Student: The target is an SsgA family sporulation/cell division regulator from Streptacidiphilus neutrinimicus.

Target sequence: MVLEDRVTVTVHSETSGRFSLLCTLRYSPADPYAVQLLFPRLVAHTKPNAWSFSRELLTAGLEGPAGLGDVRVRPAADDQVAMTLYGKNGTATLTVNADRLRSFLLLTQGAVPPGTESRLIDWDLLSEQLSSHTS

Starting nanobody, numbered sequentially: QVQLQESGGGLVQAGGSLRLSCAASGSISKIYYMGWYRQAPGKQRELVAAIANTGLTAYANSVKGRFTISRDNAANTVYLQMNSLKPEDTAVYYCNVRTMGSNRKYGTYWGQGTQVTVSS

Co-folded model of the target and the binder:
Amino acid sequence: MVLEDRVTVTVHSETSGRFSLLCTLRYSPADPYAVQLLFPRLVAHTKPNAWSFSRELLTAGLEGPAGLGDVRVRPAADDQVAMTLYGKNGTATLTVNADRLRSFLLLTQGAVPPGTESRLIDWDLLSEQLSSHTS
Amino acid sequence: QVQLQESGGGLVQAGGSLRLSCAASGSISKIYYMGWYRQAPGKQRELVAAIANTGLTAYANSVKGRFTISRDNAANTVYLQMNSLKPEDTAVYYCNVRTMGSNRKYGTYWGQGTQVTVSS
């Protein structure tokens, strides 16, 4: 069961300023630990960008600052959640409505309860790939 | 404290219809999620359908196109319209509600379950 929701995401960037995009939150049982944020194509000939966030990190970030590495999530003003990405070429902060994200995460938890994600990984296929000399 | 009252189960012939209801009452600040789960004998509990306070819905593939979830926010009630019922739909159906309390803590509540039996 794949879940998708259209969400307005506000981007805060020193170089590009503040702007909003209509993005898609996506969750698939094929990647049960992650939530994707799909950005619309900005240039017609390029692939759409997708960002992956830990489902656990997003859930924690709704309640207080979470993450210590390259991705940090925290509550923000005006019923928003902020997601800050630290990269080689600078940082970007995205904000999205907190209730919308919370409701999406709860639907994913209904479909794939936390702690059961490993049951969806095809361990037999992975074992076959790992035992191959040529891969 | 939140109490859930389920109703609408019973015995029905294959191809028939049933409508399940679940009303939530008690100390409720906000309801983020209302859903229906089912458990057949010897099987694990599985999601049937859920609806978020935003209107976003999720359905199990086995019920898509036959079942419809809806909610009445004023009554804190979720409904499951079950059409074109099959013997494979026979199970105990459980309501699940997830809330935010005034102390900013989640609450998760389950109904007692209602039996749905679909005969051939």

Tutor: All the structures and binding effects here come from computation, not measurement.

Student: The first trial gives the nanobody asparagine in place of Leu56 and glutamine in place of Arg104. What happens?

Tutor: It is predicted to bind much worse, with no reliable pose, so the starting nanobody remains the working design. Leu56, in CDR2, lies against the target's Asp5, Phe104 and Leu107, while Arg104, in CDR3, has no lasting contact. That makes the lost leucine the likelier cause.

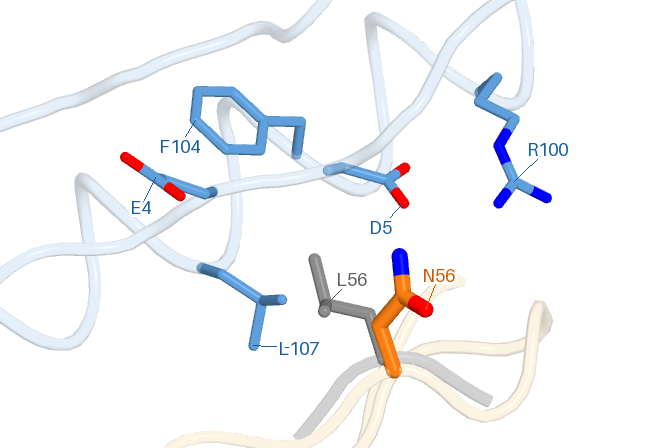
Asn56 (orange) and the old leucine (gray), overlaid on the earlier pose near target Asp5, Phe104 and Leu107 (blue). Only one of the repeated predictions is pictured each time, with dashes for its possible hydrogen bonds; a bond that most other predictions lack is treated as absent in the text.

Student: What about serine in place of Arg104, alone?

Tutor: Predicted binding is about the same, and the edit is not kept. Neither side chain holds a steady contact, so the long, positive arginine seems dispensable.

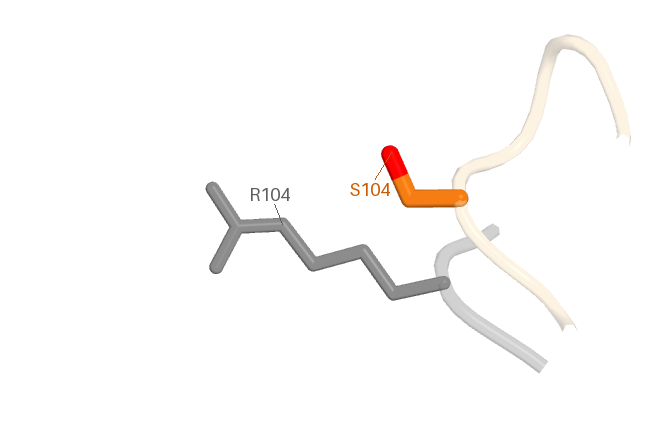
Serine in place of Arg104, with no target residue close enough to draw.

Student: And leucine in place of Arg98?

Tutor: That variant is predicted to bind far worse. Arg98, in CDR3, rests against the target's Leu106. Another leucine might seem a natural partner, yet no dependable pose emerges. Perhaps the position needs greater reach or a positive tip.

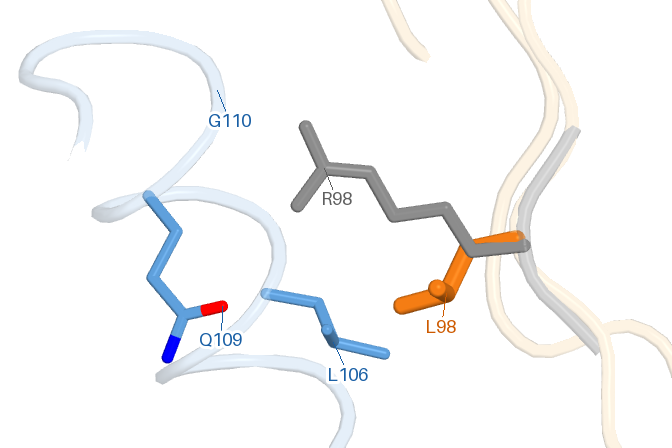
Leu98 overlaid on the earlier pose, near target Leu106, Gln109 and Gly110.

Student: Suppose we put lysine in place of Leu56 and glycine in place of Tyr106.

Tutor: The pair is predicted to bind much worse, and its placement is uncertain. Lysine brings charge to the target's greasy Phe104 and Leu107. Glycine removes the CDR3 ring that lies against the target's Arg102 and hydrogen-bonds to it. Either could be responsible.

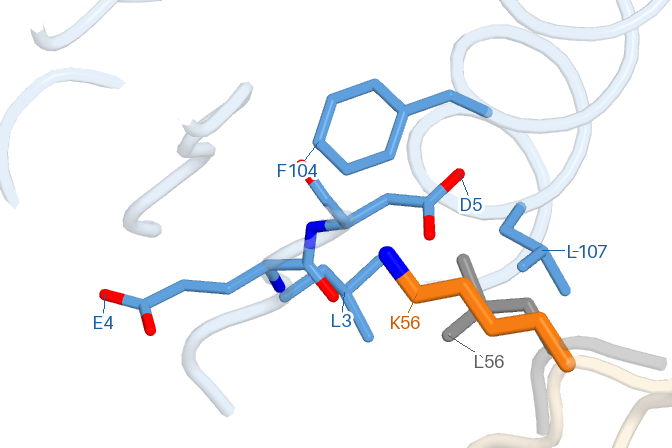
Lys56 overlaid on the earlier pose, near target Asp5, Phe104 and Leu107.

Student: How does isoleucine in place of Thr54 fare?

Tutor: It is predicted to bind about as well, so the working design keeps threonine. Isoleucine retains this CDR2 position's contact with the target's Arg100 and adds Ser103. The nanobody's Ala52 also reaches that serine, and its Tyr37 hydrogen-bonds to the backbone of target Gly110. However, its Tyr32 loses both packing and a hydrogen bond with target Asp99, so gains and losses may cancel.

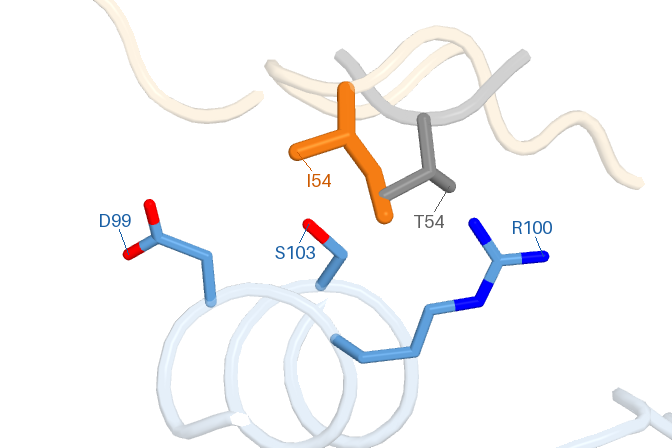
Isoleucine in place of Thr54, near target Asp99, Arg100 and Ser103.

Student: Next come threonine in place of Asn53 and tyrosine in place of Leu56.

Tutor: Together they are predicted to bind far worse, without a trustworthy pose. Threonine might not reproduce the hydrogen bond from Asn53, in CDR2, to the target's Ser103, and tyrosine may be too bulky for the leucine's site. This trial cannot separate the two.

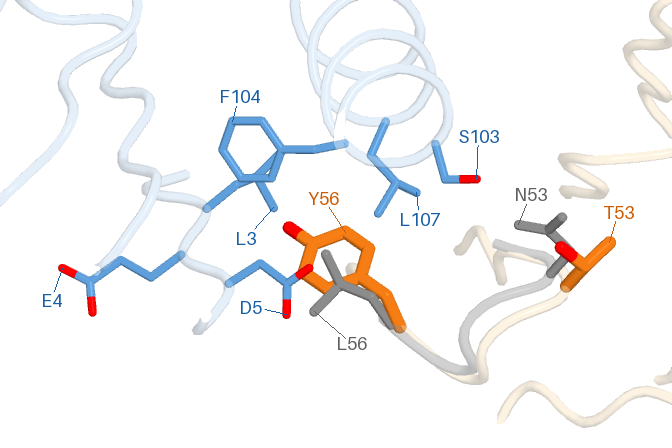
Thr53 and Tyr56 overlaid on the earlier pose, near target Ser103, Phe104 and Leu107.

Student: What does asparagine in place of Leu56 do by itself?

Tutor: Even alone, it is predicted to bind much worse, with no settled pose. Asparagine is close to leucine in size but polar, which suggests that the target's Phe104 and Leu107 need a hydrophobic partner.

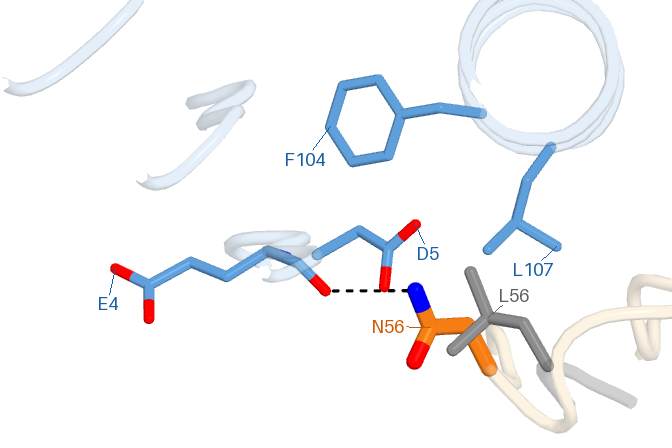
Asn56 near target Glu4, Asp5, Phe104 and Leu107.

Student: What about aspartate in place of Asn53, with arginine in place of Ser102?

Tutor: This pair is predicted to bind better and becomes the working design. Asp53 keeps the hydrogen bond to the target's Ser103, and a carboxylate can be a stronger acceptor than an amide. The nanobody's position 102, in CDR3, has no steady contact before or after. Aspartate is a plausible source of the gain, but neither edit is tested alone.

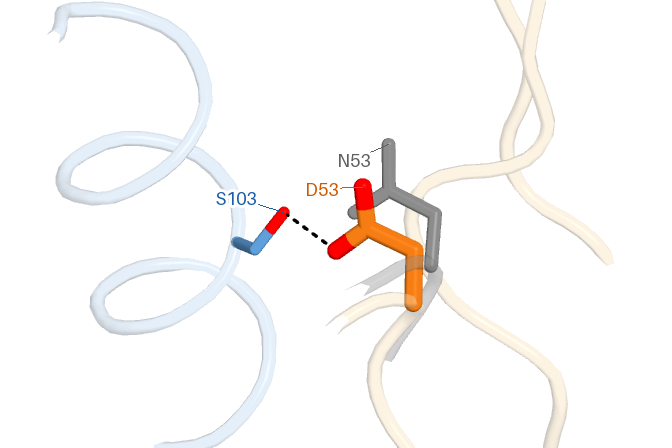
Aspartate in place of Asn53, beside target Ser103.

Student: Now take asparagine in place of Ala58 and lysine in place of Arg98.

Tutor: The nanobody is again predicted to bind better, and both edits carry forward. Ala58, in CDR2, touches the target's Leu107, whereas the longer asparagine reaches Met1 and Leu3 at the start of the target chain. Lys98 preserves the contact with target Leu106 and, unlike leucine, stays long and positive. The gain could come from either edit or both.

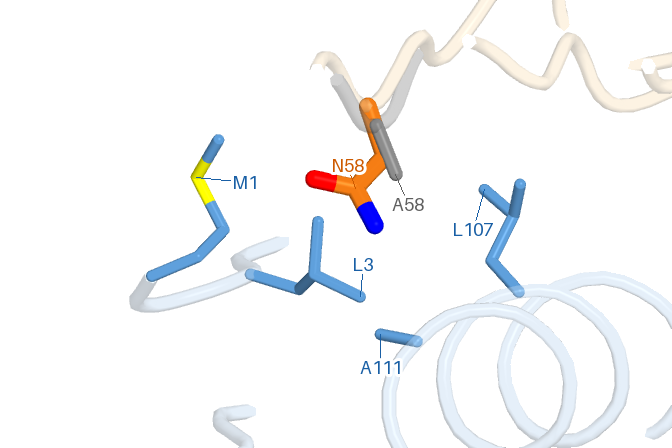
Asparagine in place of Ala58, near target Met1, Leu3 and Leu107.

Student: And phenylalanine in place of Tyr106?

Tutor: With that edit it is predicted to bind better, so phenylalanine joins the working design. The ring gives up its hydrogen bond and packing with the target's Arg102 and settles against the target's Leu106. A nonpolar ring on a nonpolar side chain is apparently worth more here than the hydroxyl's bond.

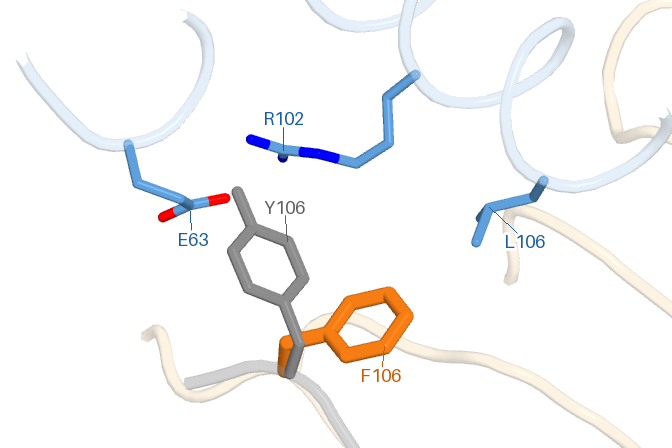
Phenylalanine in place of Tyr106, near target Arg102 and Leu106.

Student: What follows from valine in place of Ala50 and aspartate in place of Phe106?

Tutor: The variant is predicted to bind far worse, and no convincing pose appears. Ala50, in CDR2, only grazes the target's Leu107, though valine could crowd that spot. Aspartate replaces the ring on the target's Leu106 with a charge, a likely mismatch, but the blame cannot be divided.

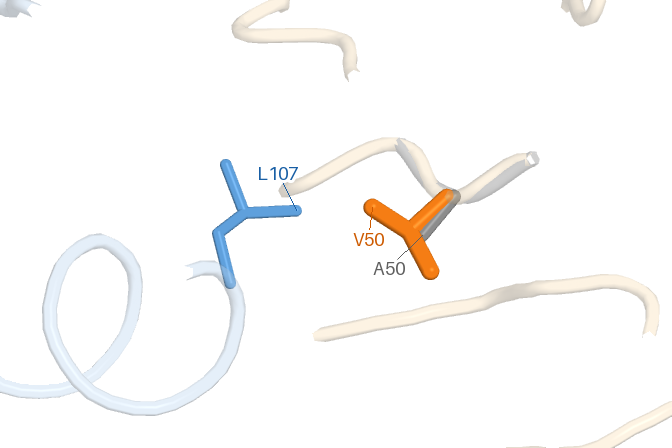
Val50 overlaid on the earlier pose, near target Leu107.

Student: How about phenylalanine in place of Tyr32, arginine in place of Tyr33 and phenylalanine in place of Met100?

Tutor: That combination is predicted to bind much worse, leaving the pose unresolved. In CDR1, Tyr32 hydrogen-bonds to the target's Asp99 and Arg102, and phenylalanine lacks its hydroxyl. Tyr33 covers the target's Leu106 and Leu107, an awkward setting for arginine's charge. Met100, in CDR3, merely brushes target Arg102, so I suspect the tyrosine edits more.

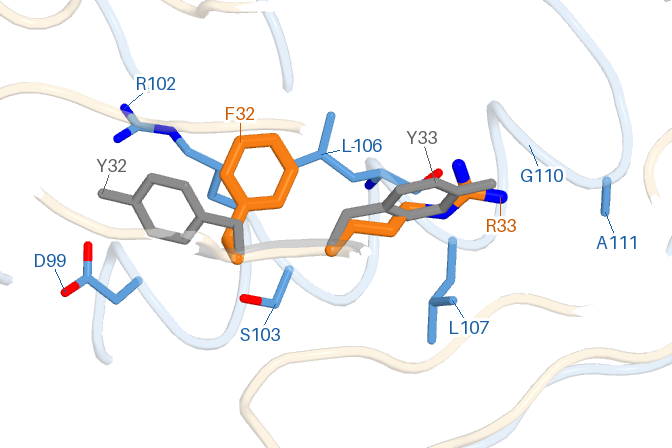
Phe32 and Arg33 overlaid on the earlier pose, near target Asp99, Arg102, Leu106 and Leu107.

Student: Suppose we use leucine in place of Tyr33 and valine in place of Leu56.

Tutor: It is predicted to bind far worse, with no reliable placement. Both replacements are hydrophobic but smaller. Leucine may leave the target's Leu106 and Leu107 partly uncovered, and valine may fall short of its Phe104. Size and shape seem to matter in at least one position.

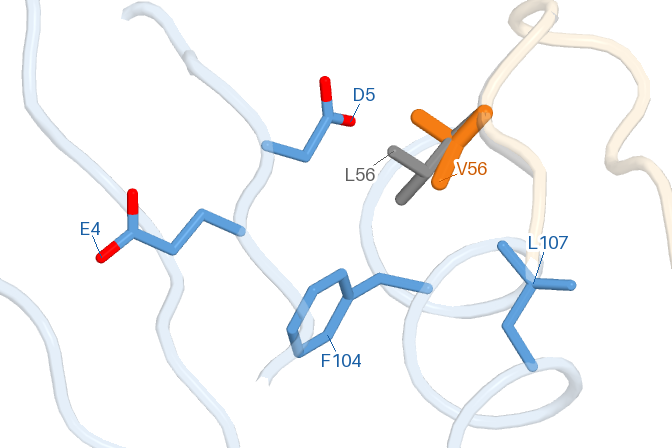
Val56 overlaid on the earlier pose, near target Asp5, Phe104 and Leu107.

Student: What about isoleucine in place of Ala52?

Tutor: On its own, that edit is predicted to bind much worse, and the pose becomes uncertain. Ala52, in CDR2, sits against the target's Leu107. The loop, as it stands, may not accommodate a larger, branched side chain.

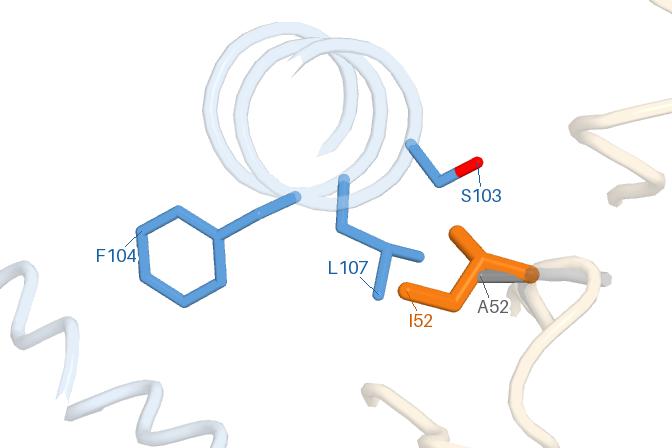
Ile52 overlaid on the earlier pose, near target Ser103, Phe104 and Leu107.

Student: And proline in place of Ala52, isoleucine in place of Thr57 and leucine in place of Phe106?

Tutor: These too are predicted to bind far worse, without a dependable pose. Proline could distort CDR2 beside the target's Leu107. Isoleucine enlarges a CDR2 residue that just skims target Leu3, and leucine removes the ring from target Leu106. Any of them could contribute.

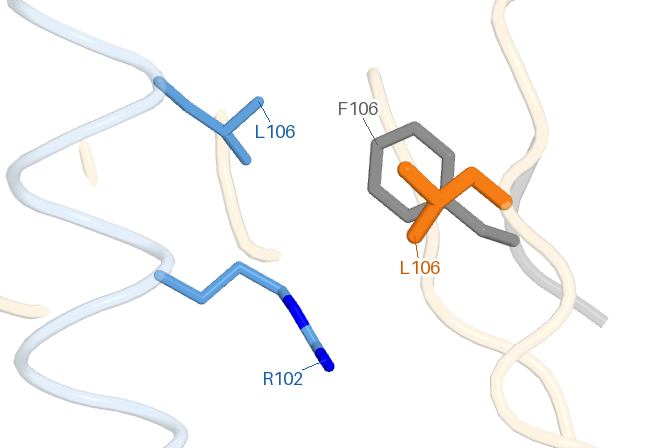
The nanobody's Leu106 overlaid on the earlier pose, near target Arg102 and Leu106.

Student: What happens with isoleucine in place of Ala52, alanine in place of Thr57 and glycine in place of Thr99?

Tutor: This set is predicted to bind better and becomes the working design. Ile52 keeps the contact with the target's Leu107 and adds Ser103. Ala57 lightly touches target Leu3 and Leu107, and the nanobody's Thr54 gains a hydrogen bond to target Asp5. Its position 99, in CDR3, still has no steady contact. Since isoleucine alone fares so poorly, the smaller residues may let the loops adjust around it, though the contacts do not show how.

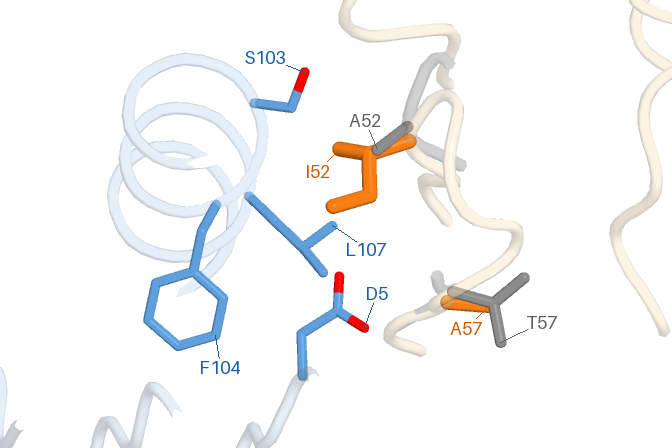
Ile52 and Ala57 near target Asp5, Ser103, Phe104 and Leu107.

Student: And lysine in place of Asp53, valine in place of Ala57 and histidine in place of Phe106?

Tutor: The result is predicted to bind much worse, with no credible pose, so the working design stands. Lysine cannot accept a hydrogen bond from the target's Ser103 as aspartate can, valine restores branching near target Leu3, and histidine offers target Leu106 a more polar ring. Their effects are not separated.

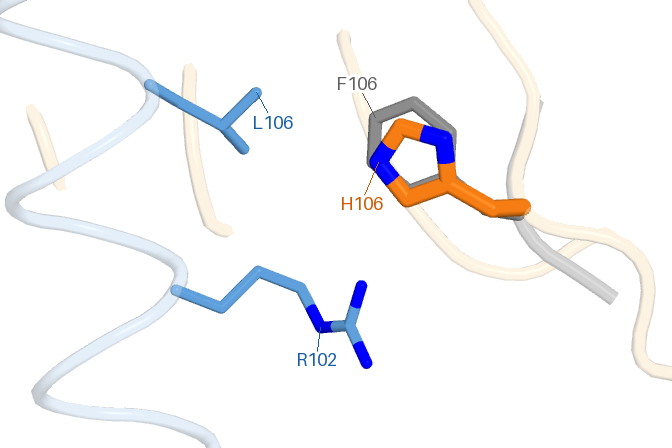
His106 overlaid on the earlier pose, near target Arg102 and Leu106.

Student: Which design is best overall?

Tutor: The one carrying Ile52, Asp53, Ala57, Asn58, Lys98, Gly99, Arg102 and Phe106. It is predicted to bind far better than the start, and its modelled interface is confident.

Final sequence: QVQLQESGGGLVQAGGSLRLSCAASGSISKIYYMGWYRQAPGKQRELVAAIIDTGLANYANSVKGRFTISRDNAANTVYLQMNSLKPEDTAVYYCNVKGMGRNRKFGTYWGQGTQVTVSS

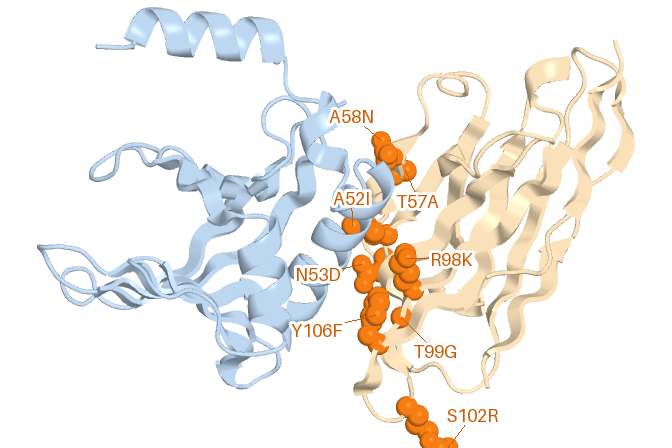
The whole final complex, with the target pale blue, the nanobody pale orange and side chains that differ from the start as orange spheres.

Student: So what does this target want from a binder?

Tutor: The predictions favor hydrophobic cover for its helical Phe104, Leu106 and Leu107. The nanobody supplies this with leucine at 56, tyrosine at 33 and phenylalanine at 106, alongside a long, positive side chain at 98. Isoleucine at 52 is favored only in company with Ala57 and Gly99.

Around that core, the models favor polar partners: the nanobody's Lys30 forms a salt bridge with target Asp99, its Tyr32 hydrogen-bonds to the same residue, and its Asp53 and Thr54 bond to target Ser103 and Asp5. Its Asn58 extends the packing to target Leu3.

The clearest things to avoid in the nanobody are asparagine at 56, leucine at 98 and isoleucine at 52 alone. Other replacements at 56, losing either CDR1 tyrosine, and polar or non-aromatic residues at 106 also look unfavorable, though that evidence comes only from combined edits.